# Side-chain changes in a nanobody designed against the nucleoside-triphosphatase THEP1

The target is the nucleoside-triphosphatase THEP1 from Rhodobacterales, possibly a single domain of it: MTLGYILAETRGEADRLLAELAARLQGEGRVVAGVVQSRAPSPGAHPCDMELAVLPEGPEIGISQRLGGGARGCRLDPASLEDAAVAVSARLSAGAEVLILNKFGAHEGSGRGFCPVLALALEQGIPALTAVNPRNLESFLAFTGGLETRLEADAHALHAWVEAALAR

The starting binder is a nanobody (VHH) of 118 residues: EVQLQASGGGLVQPGGSLRLSCAASGIIVSTVIMSWYRQAPGKQREVVATIFPSGSTIYQDSVEGRFTISRDMAKNTVYLQMNSLKPEDTAVYFCNARDLQGGIRQYWGQGTQVTVSS

Backbone model:
């Protein structure tokens, strides 16, 4: 199957693994499209502050919106998310070999955000890798319909899976 | 209203062939992801073949080379040609449509029984 995912149980771990994978694949000469976290959260930063890099050549986008000082959760900026999705779709059509998406979230569960990008990669047989928060797993599995592969959150396993998918 | 009507199951000897049909109404089969699933007694439902809007196909390893998914646009129907059938292919077969435009929506047909037995 050409769609892999890791379960994002530890804050920041999946983001780091996917960003490192993308950098490694690019350093090996692969054409990588997608979105990865460009800045790791710092201990003092608000949990919802994040910057994403659109691959392969930017831009970097702030897609988080804060909800006051309460513990209400993070809200993604829909306009920035849609802009990034358009850019990634264009890069898939331009010959990207691998799609890496930092996560499949609530927007994707509703068919928005990067969901159309992921659908395009799946349809075109382009290997795709994402991270899924447990709360969104049911929506993700409904989207994939059994075409997915669960992967270990391990840098070697992720790279090996991508290379195996590319060899097909 | 979207409806998927699966048919074509039956009893066949090992090595035999069957062709399943899934007639669709309320959607156009070339605009959605169409799949055949199967469920053997006591087992979880599993995808065996998928055809994408582009016409690209994917198969489960255990059926690749033996099963062929196809569609007839004029009849708005998806087929599963099953050749070289084995006892382990015995299951209820379901067709499924996934419409990813504007949301994640999926639709299931009624099952059709395939039994491969001497």

The site includes helical target residues G109, L122, E123, A142, F143 and T144, and the loop at G145 and G146. In the binder's CDR2, F52 rests on L122 and E123, and the S54 backbone hydrogen-bonds to E123. In CDR3, R98 touches G145, L100 touches F143, and I104 lies against G109, A142 and F143. Framework residues Y37 and V47 meet the loop.

Numbering is sequential along each chain, not by an antibody scheme, and every changed residue is the binder's. All structures and outcomes are computed, and none has been measured. Each variant is built on and compared with the reference, the best design up to that point.

## CDR2 and CDR3 around target E123 and F143

The first variant combines S56A in CDR2, where serine grazes target E123, with L100F in CDR3, where leucine rests on F143. It comes out ahead in the prediction and becomes the reference. A56 now sits against E123, F100 keeps the F143 contact, and binder R98 gains a hydrogen bond to the T144 backbone. Closer packing may help, though neither change can be credited alone.

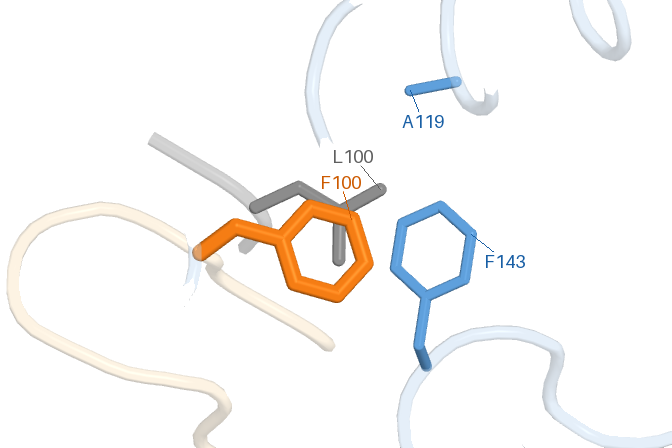
L100F beside target A119 and F143, with the old side chain gray, the new one orange and target residues blue. These views use one predicted model apiece and draw its polar contacts as dashes; a bond that most other predictions lack is treated as absent in the text.

R98I replaces the CDR3 arginine that hydrogen-bonds to the backbone of target F143 and T144. The prediction puts this variant far behind, with no reliable binding arrangement. Arginine can donate hydrogen bonds to exposed carbonyls near a helix end, and the shorter, nonpolar isoleucine cannot, which probably explains the loss.

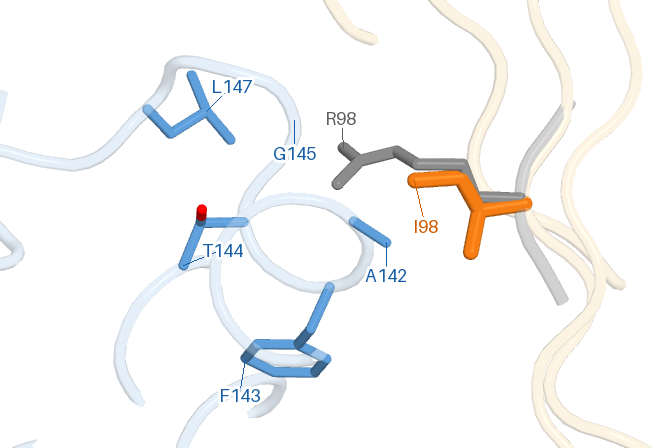
R98I laid onto the earlier pose, near target A142, F143, T144 and G145.

The pair F100L and I104L alters CDR3 residues that both touch target F143, with I104 also reaching G109 and A142. This variant comes out behind. L100 meets A119 and F143, L104 trades A142 for G111, and binder R98 loses its bond to T144. That lost bond may contribute, but the two changes cannot be separated.

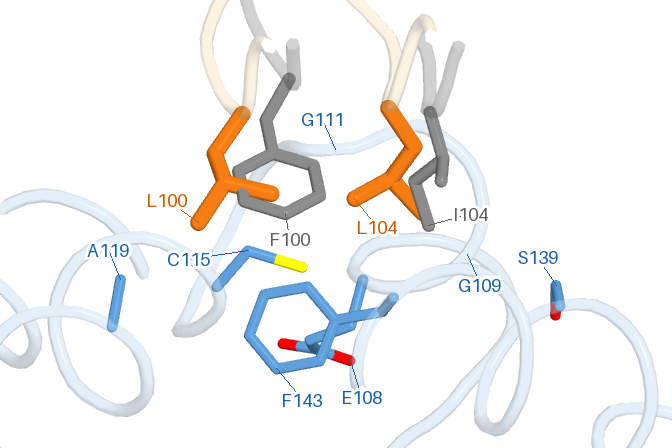
I104L and F100L among target G109, G111, A119 and F143.

Another variant joins F52W, at the CDR2 ring lying on target L122 and E123, with F100L, at the ring on F143. It comes out far ahead in the prediction and is the new reference.

The binder shifts position. W52 packs against A119, L122, F143 and L147 and hydrogen-bonds to the F143 backbone, while L100 covers S110, G111, A142 and F143. Binder I33, V47 and A56 gain contacts with F143, L147 and A119, respectively. Y37 loses its packing on G145, and R98 exchanges its backbone partners for A142. Tryptophan's broad ring and NH donor plausibly suit this hydrophobic patch, although the variant does not isolate that change.

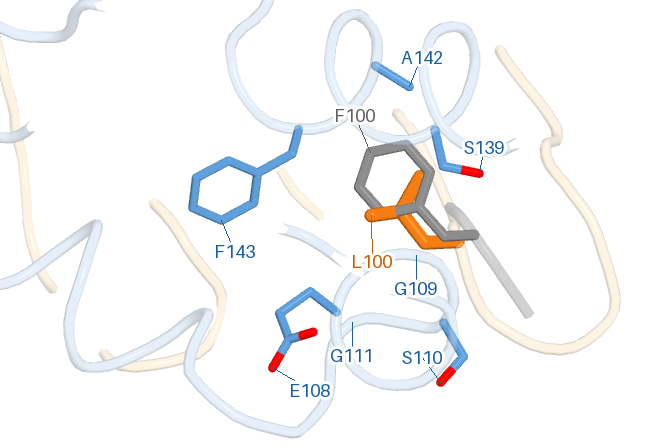
F100L near target S110, G111, A142 and F143, with the old binder laid onto the new pose.

## Edges of the hydrophobic patch

R98L and I104V are made together in CDR3. The arginine now bonds to and packs against target A142, and the isoleucine lies on E138 and S139. The variant falls far behind, and the model cannot place it with confidence. As with R98I, losing the hydrogen-bond donor is a likely cause, though the smaller valine may add to it.

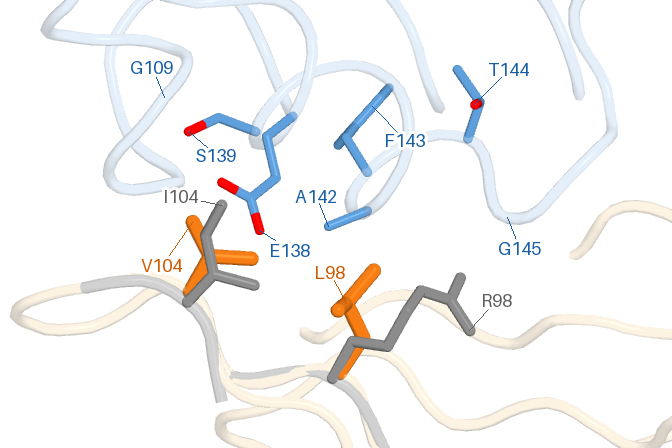
I104V and R98L laid onto the earlier pose, near target E138, S139, A142 and F143.

In CDR2, S54D changes a serine that brushes target A119, and T57A a threonine whose backbone bonds to E123. Together they come out far behind in the prediction. D54 only skims P116 and A119, A57 keeps the backbone bond, and binder I104 gains A142. These contacts do not explain the drop. An added negative charge near E123 and the missing threonine hydroxyl are both possible causes.

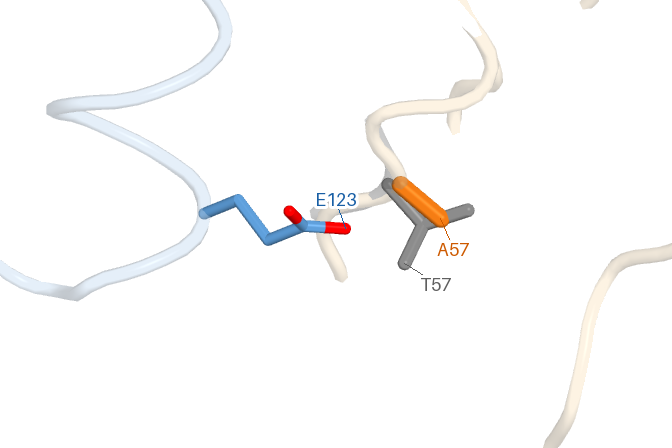
T57A beside target E123.

Q101R acts on a CDR3 glutamine in marginal contact with target S110. The variant comes out about level, so the reference stays. Arginine touches S110 just as lightly, suggesting that this side chain contributes little.

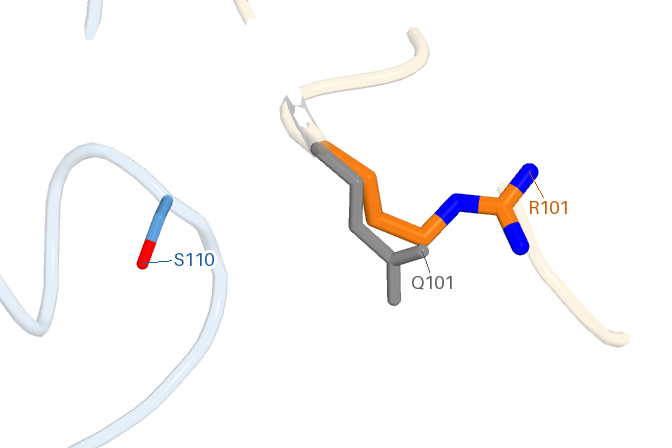
Q101R beside target S110.

T50W and G55R enlarge two CDR2 residues: T50 has no consistent target contact, and G55 grazes target E123. This pair lands far behind. W50 reaches T144, G145 and L147, while R55 finds no stable partner. The binder moves, and W52 turns toward E123, losing A119 and its bond to F143. Binder I33 also leaves F143. New contacts from Y37 and S54 do not compensate, and the added bulk may be displacing W52.

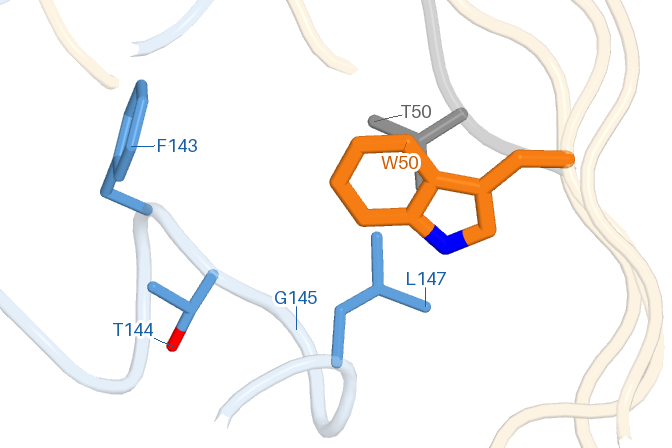
T50W against target F143, T144, G145 and L147.

## CDR3 contacts and their CDR2 neighbors

L100T alone changes the leucine spanning target S110, G111, A142 and F143. In the prediction it comes out behind. Threonine hydrogen-bonds to the G109 backbone but gives up that packing, so nonpolar coverage appears to be worth more here than the added bond.

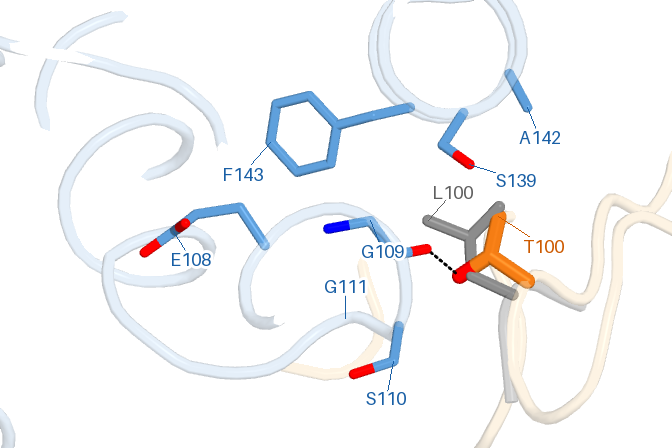
L100T near target G109, S110, G111, A142 and F143.

L100F replaces the same leucine, this time with Q101L at the glutamine that brushes target S110. The result is far behind the reference. F100 meets C115 and F143, and L101 has no lasting contact. The binder shifts, gaining hydrogen bonds from S54 to E123 and from G103 to S110, but both W52 and I33 lose F143. Phenylalanine was acceptable alongside F52, so it may compete with the larger W52 for space around F143. Q101L could also contribute.

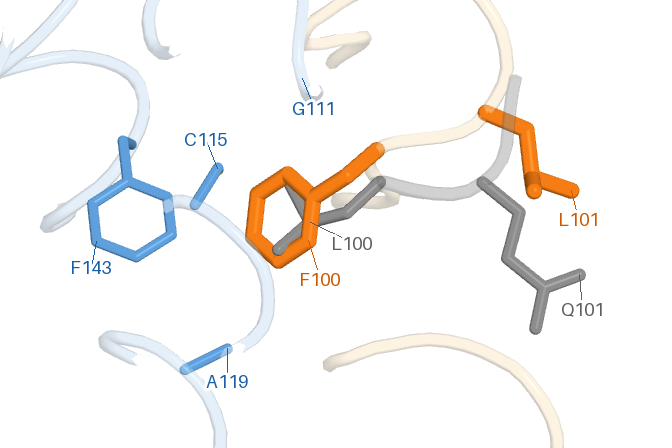
L100F and Q101L near target G111, C115, A119 and F143, with the old binder laid onto the new pose.

T57V and L100S change the threonine whose backbone bonds to target E123 and the leucine over S110, G111, A142 and F143. This variant comes out far behind and yields no dependable pose. Serine probably gives up the packing at position 100, as threonine did, while the effect of valine remains unresolved.

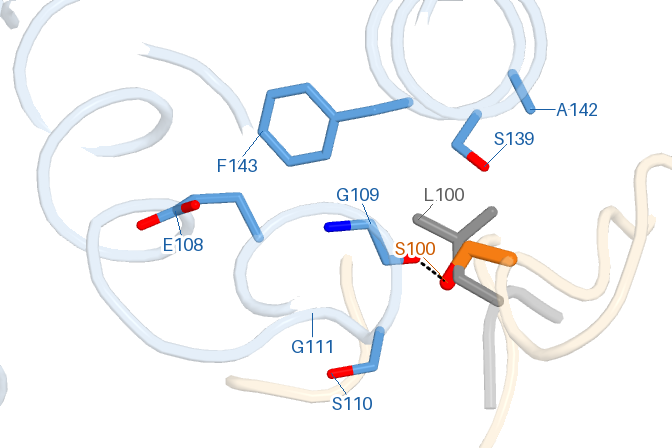
L100S near target S110, G111, A142 and F143.

T57Y is paired with I104N, which replaces the isoleucine resting on target E138 and S139. The prediction places the pair behind. N104 keeps those contacts, adds A142 and hydrogen-bonds to S139, but Y57 loses the backbone bond that T57 makes to E123. The loss in CDR2 may outweigh the gains in CDR3.

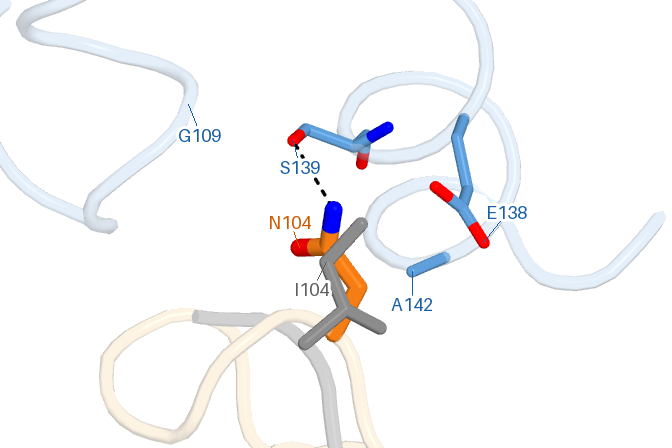
I104N among target G109, E138, S139 and A142.

L100F is next combined with I104L, altering the CDR3 contacts around target F143 and at E138 and S139. Far behind in the prediction, this variant has no confidently modelled placement. That fits crowding between F100 and W52, although L104 also appeared in an earlier variant that fell behind.

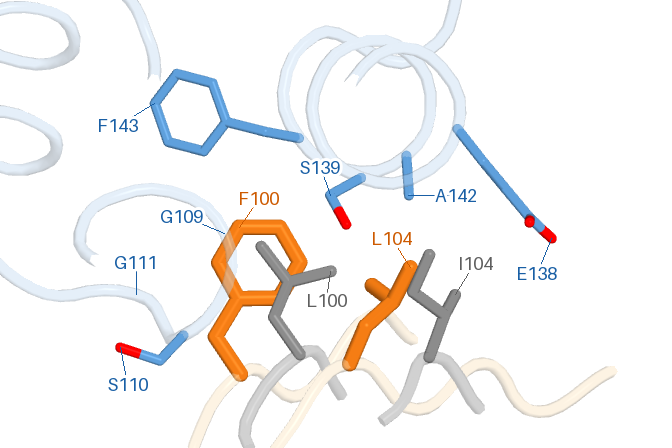
L100F and I104L near target S110, G111, E138, S139 and F143.

## The surface around target L122 and L147

W52V replaces the tryptophan that lies on target A119, L122, F143 and L147 and bonds to the F143 backbone. The variant comes out far behind. Valine touches only E123, and the binder slides: T50 meets L147, and P53 and S54 engage E123, while I33 and A56 lose their contacts. This single change suggests that the large ring holds the whole arrangement in place.

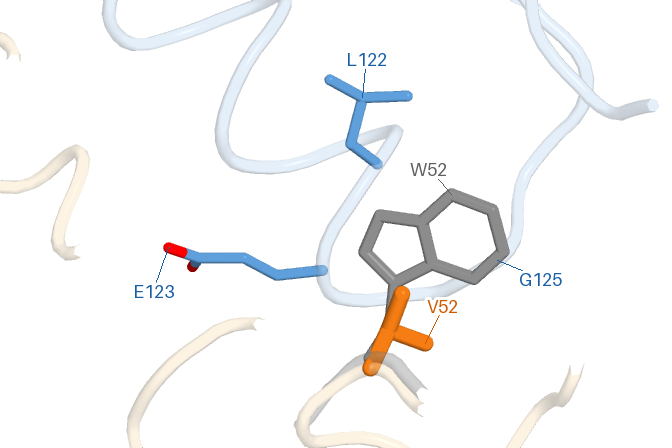
W52V near target L122, E123 and G125, with the old binder laid onto the new pose.

I58V shortens a CDR2 isoleucine that touches target M1, L122 and L147. It comes out ahead in the prediction and is carried forward as the reference. Valine keeps both leucines and loses M1. The smaller side chain may fit more comfortably, but the contacts alone do not explain the gain.

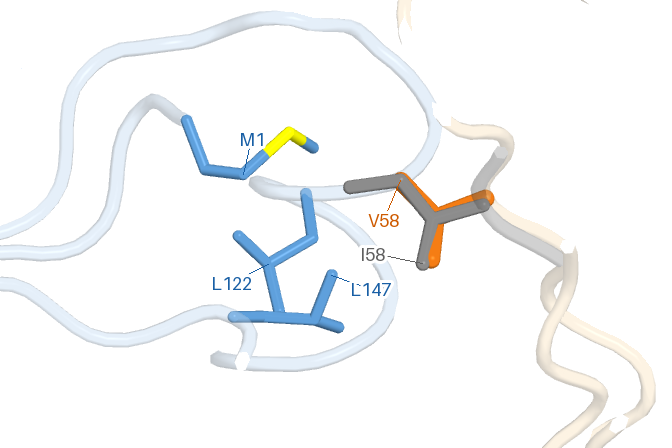
I58V beside target M1, L122 and L147.

W52I puts isoleucine in place of the tryptophan, which still covers target A119, L122, F143 and L147. The prediction leaves it far behind, without a trustworthy pose. As with valine, hydrophobic character seems insufficient without the ring's reach and its hydrogen-bond donor.

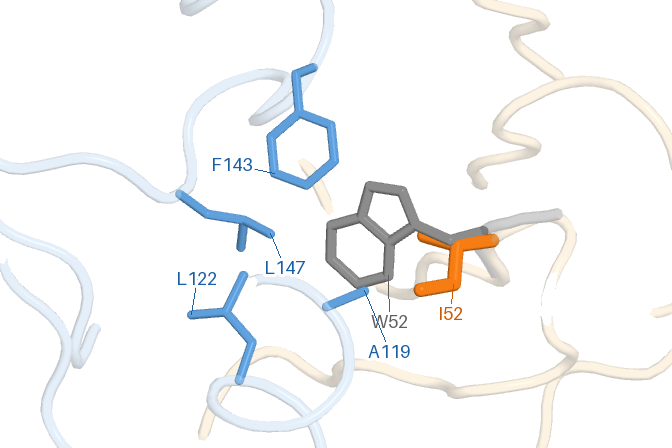
W52I laid onto the earlier pose, near target A119, L122, F143 and L147.

## CDR3 packing and the CDR2 turn

L100T and I104K make two CDR3 residues polar, the leucine over target S110, G111, A142 and F143 and the isoleucine on E138 and S139. The variant comes out far behind, and its placement is uncertain. L100T alone cost less in the previous reference, so lysine probably adds to the penalty despite the nearby acidic E138.

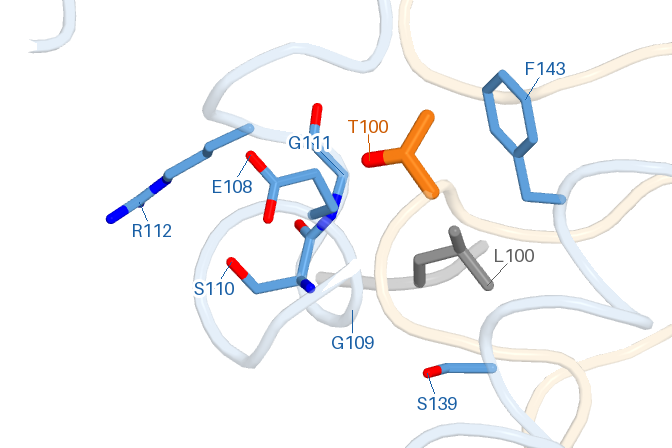
L100T laid onto the earlier pose, near target G109, S110, G111 and F143.

G55Q adds a side chain to the CDR2 glycine that skims target E123. The prediction has it roughly even with the reference, and it is not kept. Glutamine also makes only a glancing contact with E123, so it probably points away from the interface.

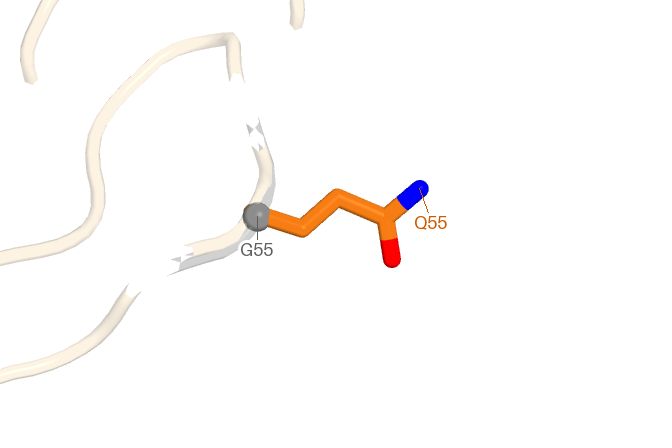
G55Q, with no target residue close enough to be drawn.

## The resulting interface

The best design carries F52W, S56A and I58V, with position 100 back at its original leucine. It comes out far ahead of the starting nanobody in the prediction, and its interface is modelled with confidence.

Its sequence is: EVQLQASGGGLVQPGGSLRLSCAASGIIVSTVIMSWYRQAPGKQREVVATIWPSGATVYQDSVEGRFTISRDMAKNTVYLQMNSLKPEDTAVYFCNARDLQGGIRQYWGQGTQVTVSS

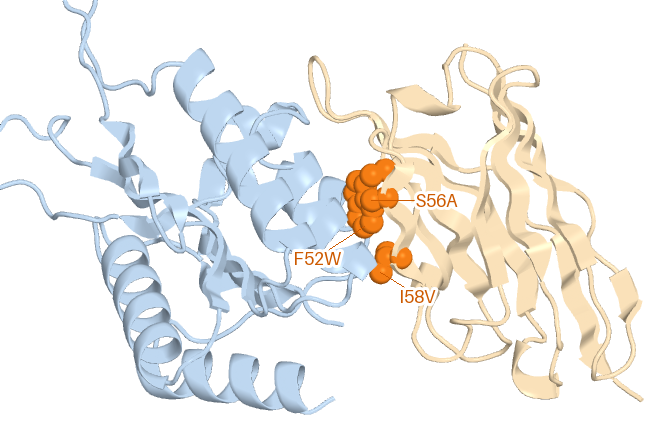
The final complex, with the target pale blue, the binder pale orange and side chains that differ from the start as orange spheres.

The predictions favor a binder that covers the target's hydrophobic patch of A119, L122, F143 and L147. Tryptophan at position 52 spans it and bonds to the F143 backbone. Binder I33, V47, A56 and V58 pack around it, with valine preferred to isoleucine at 58. Alongside W52, leucine is the favored residue at 100, and arginine at 98 supplies a hydrogen bond to the A142 backbone.

At the rim, binder T57 bonds to target E123, Y37 bonds to the G145 backbone, D61 forms a salt bridge with R168, and I104 rests on E138 and S139. The predictions favor keeping T57 and I104, though both were changed only in pairs. Position 55 tolerates glutamine and position 101 arginine, without predicted benefit.

The changes to avoid are smaller aliphatic residues at 52, nonpolar residues at 98 and small polar residues at 100. Phenylalanine at 100 alongside W52, tryptophan at 50 and aspartate at 54 are also suspect, on evidence from paired changes. In these models, new contacts do not make up for pulling W52 off the patch.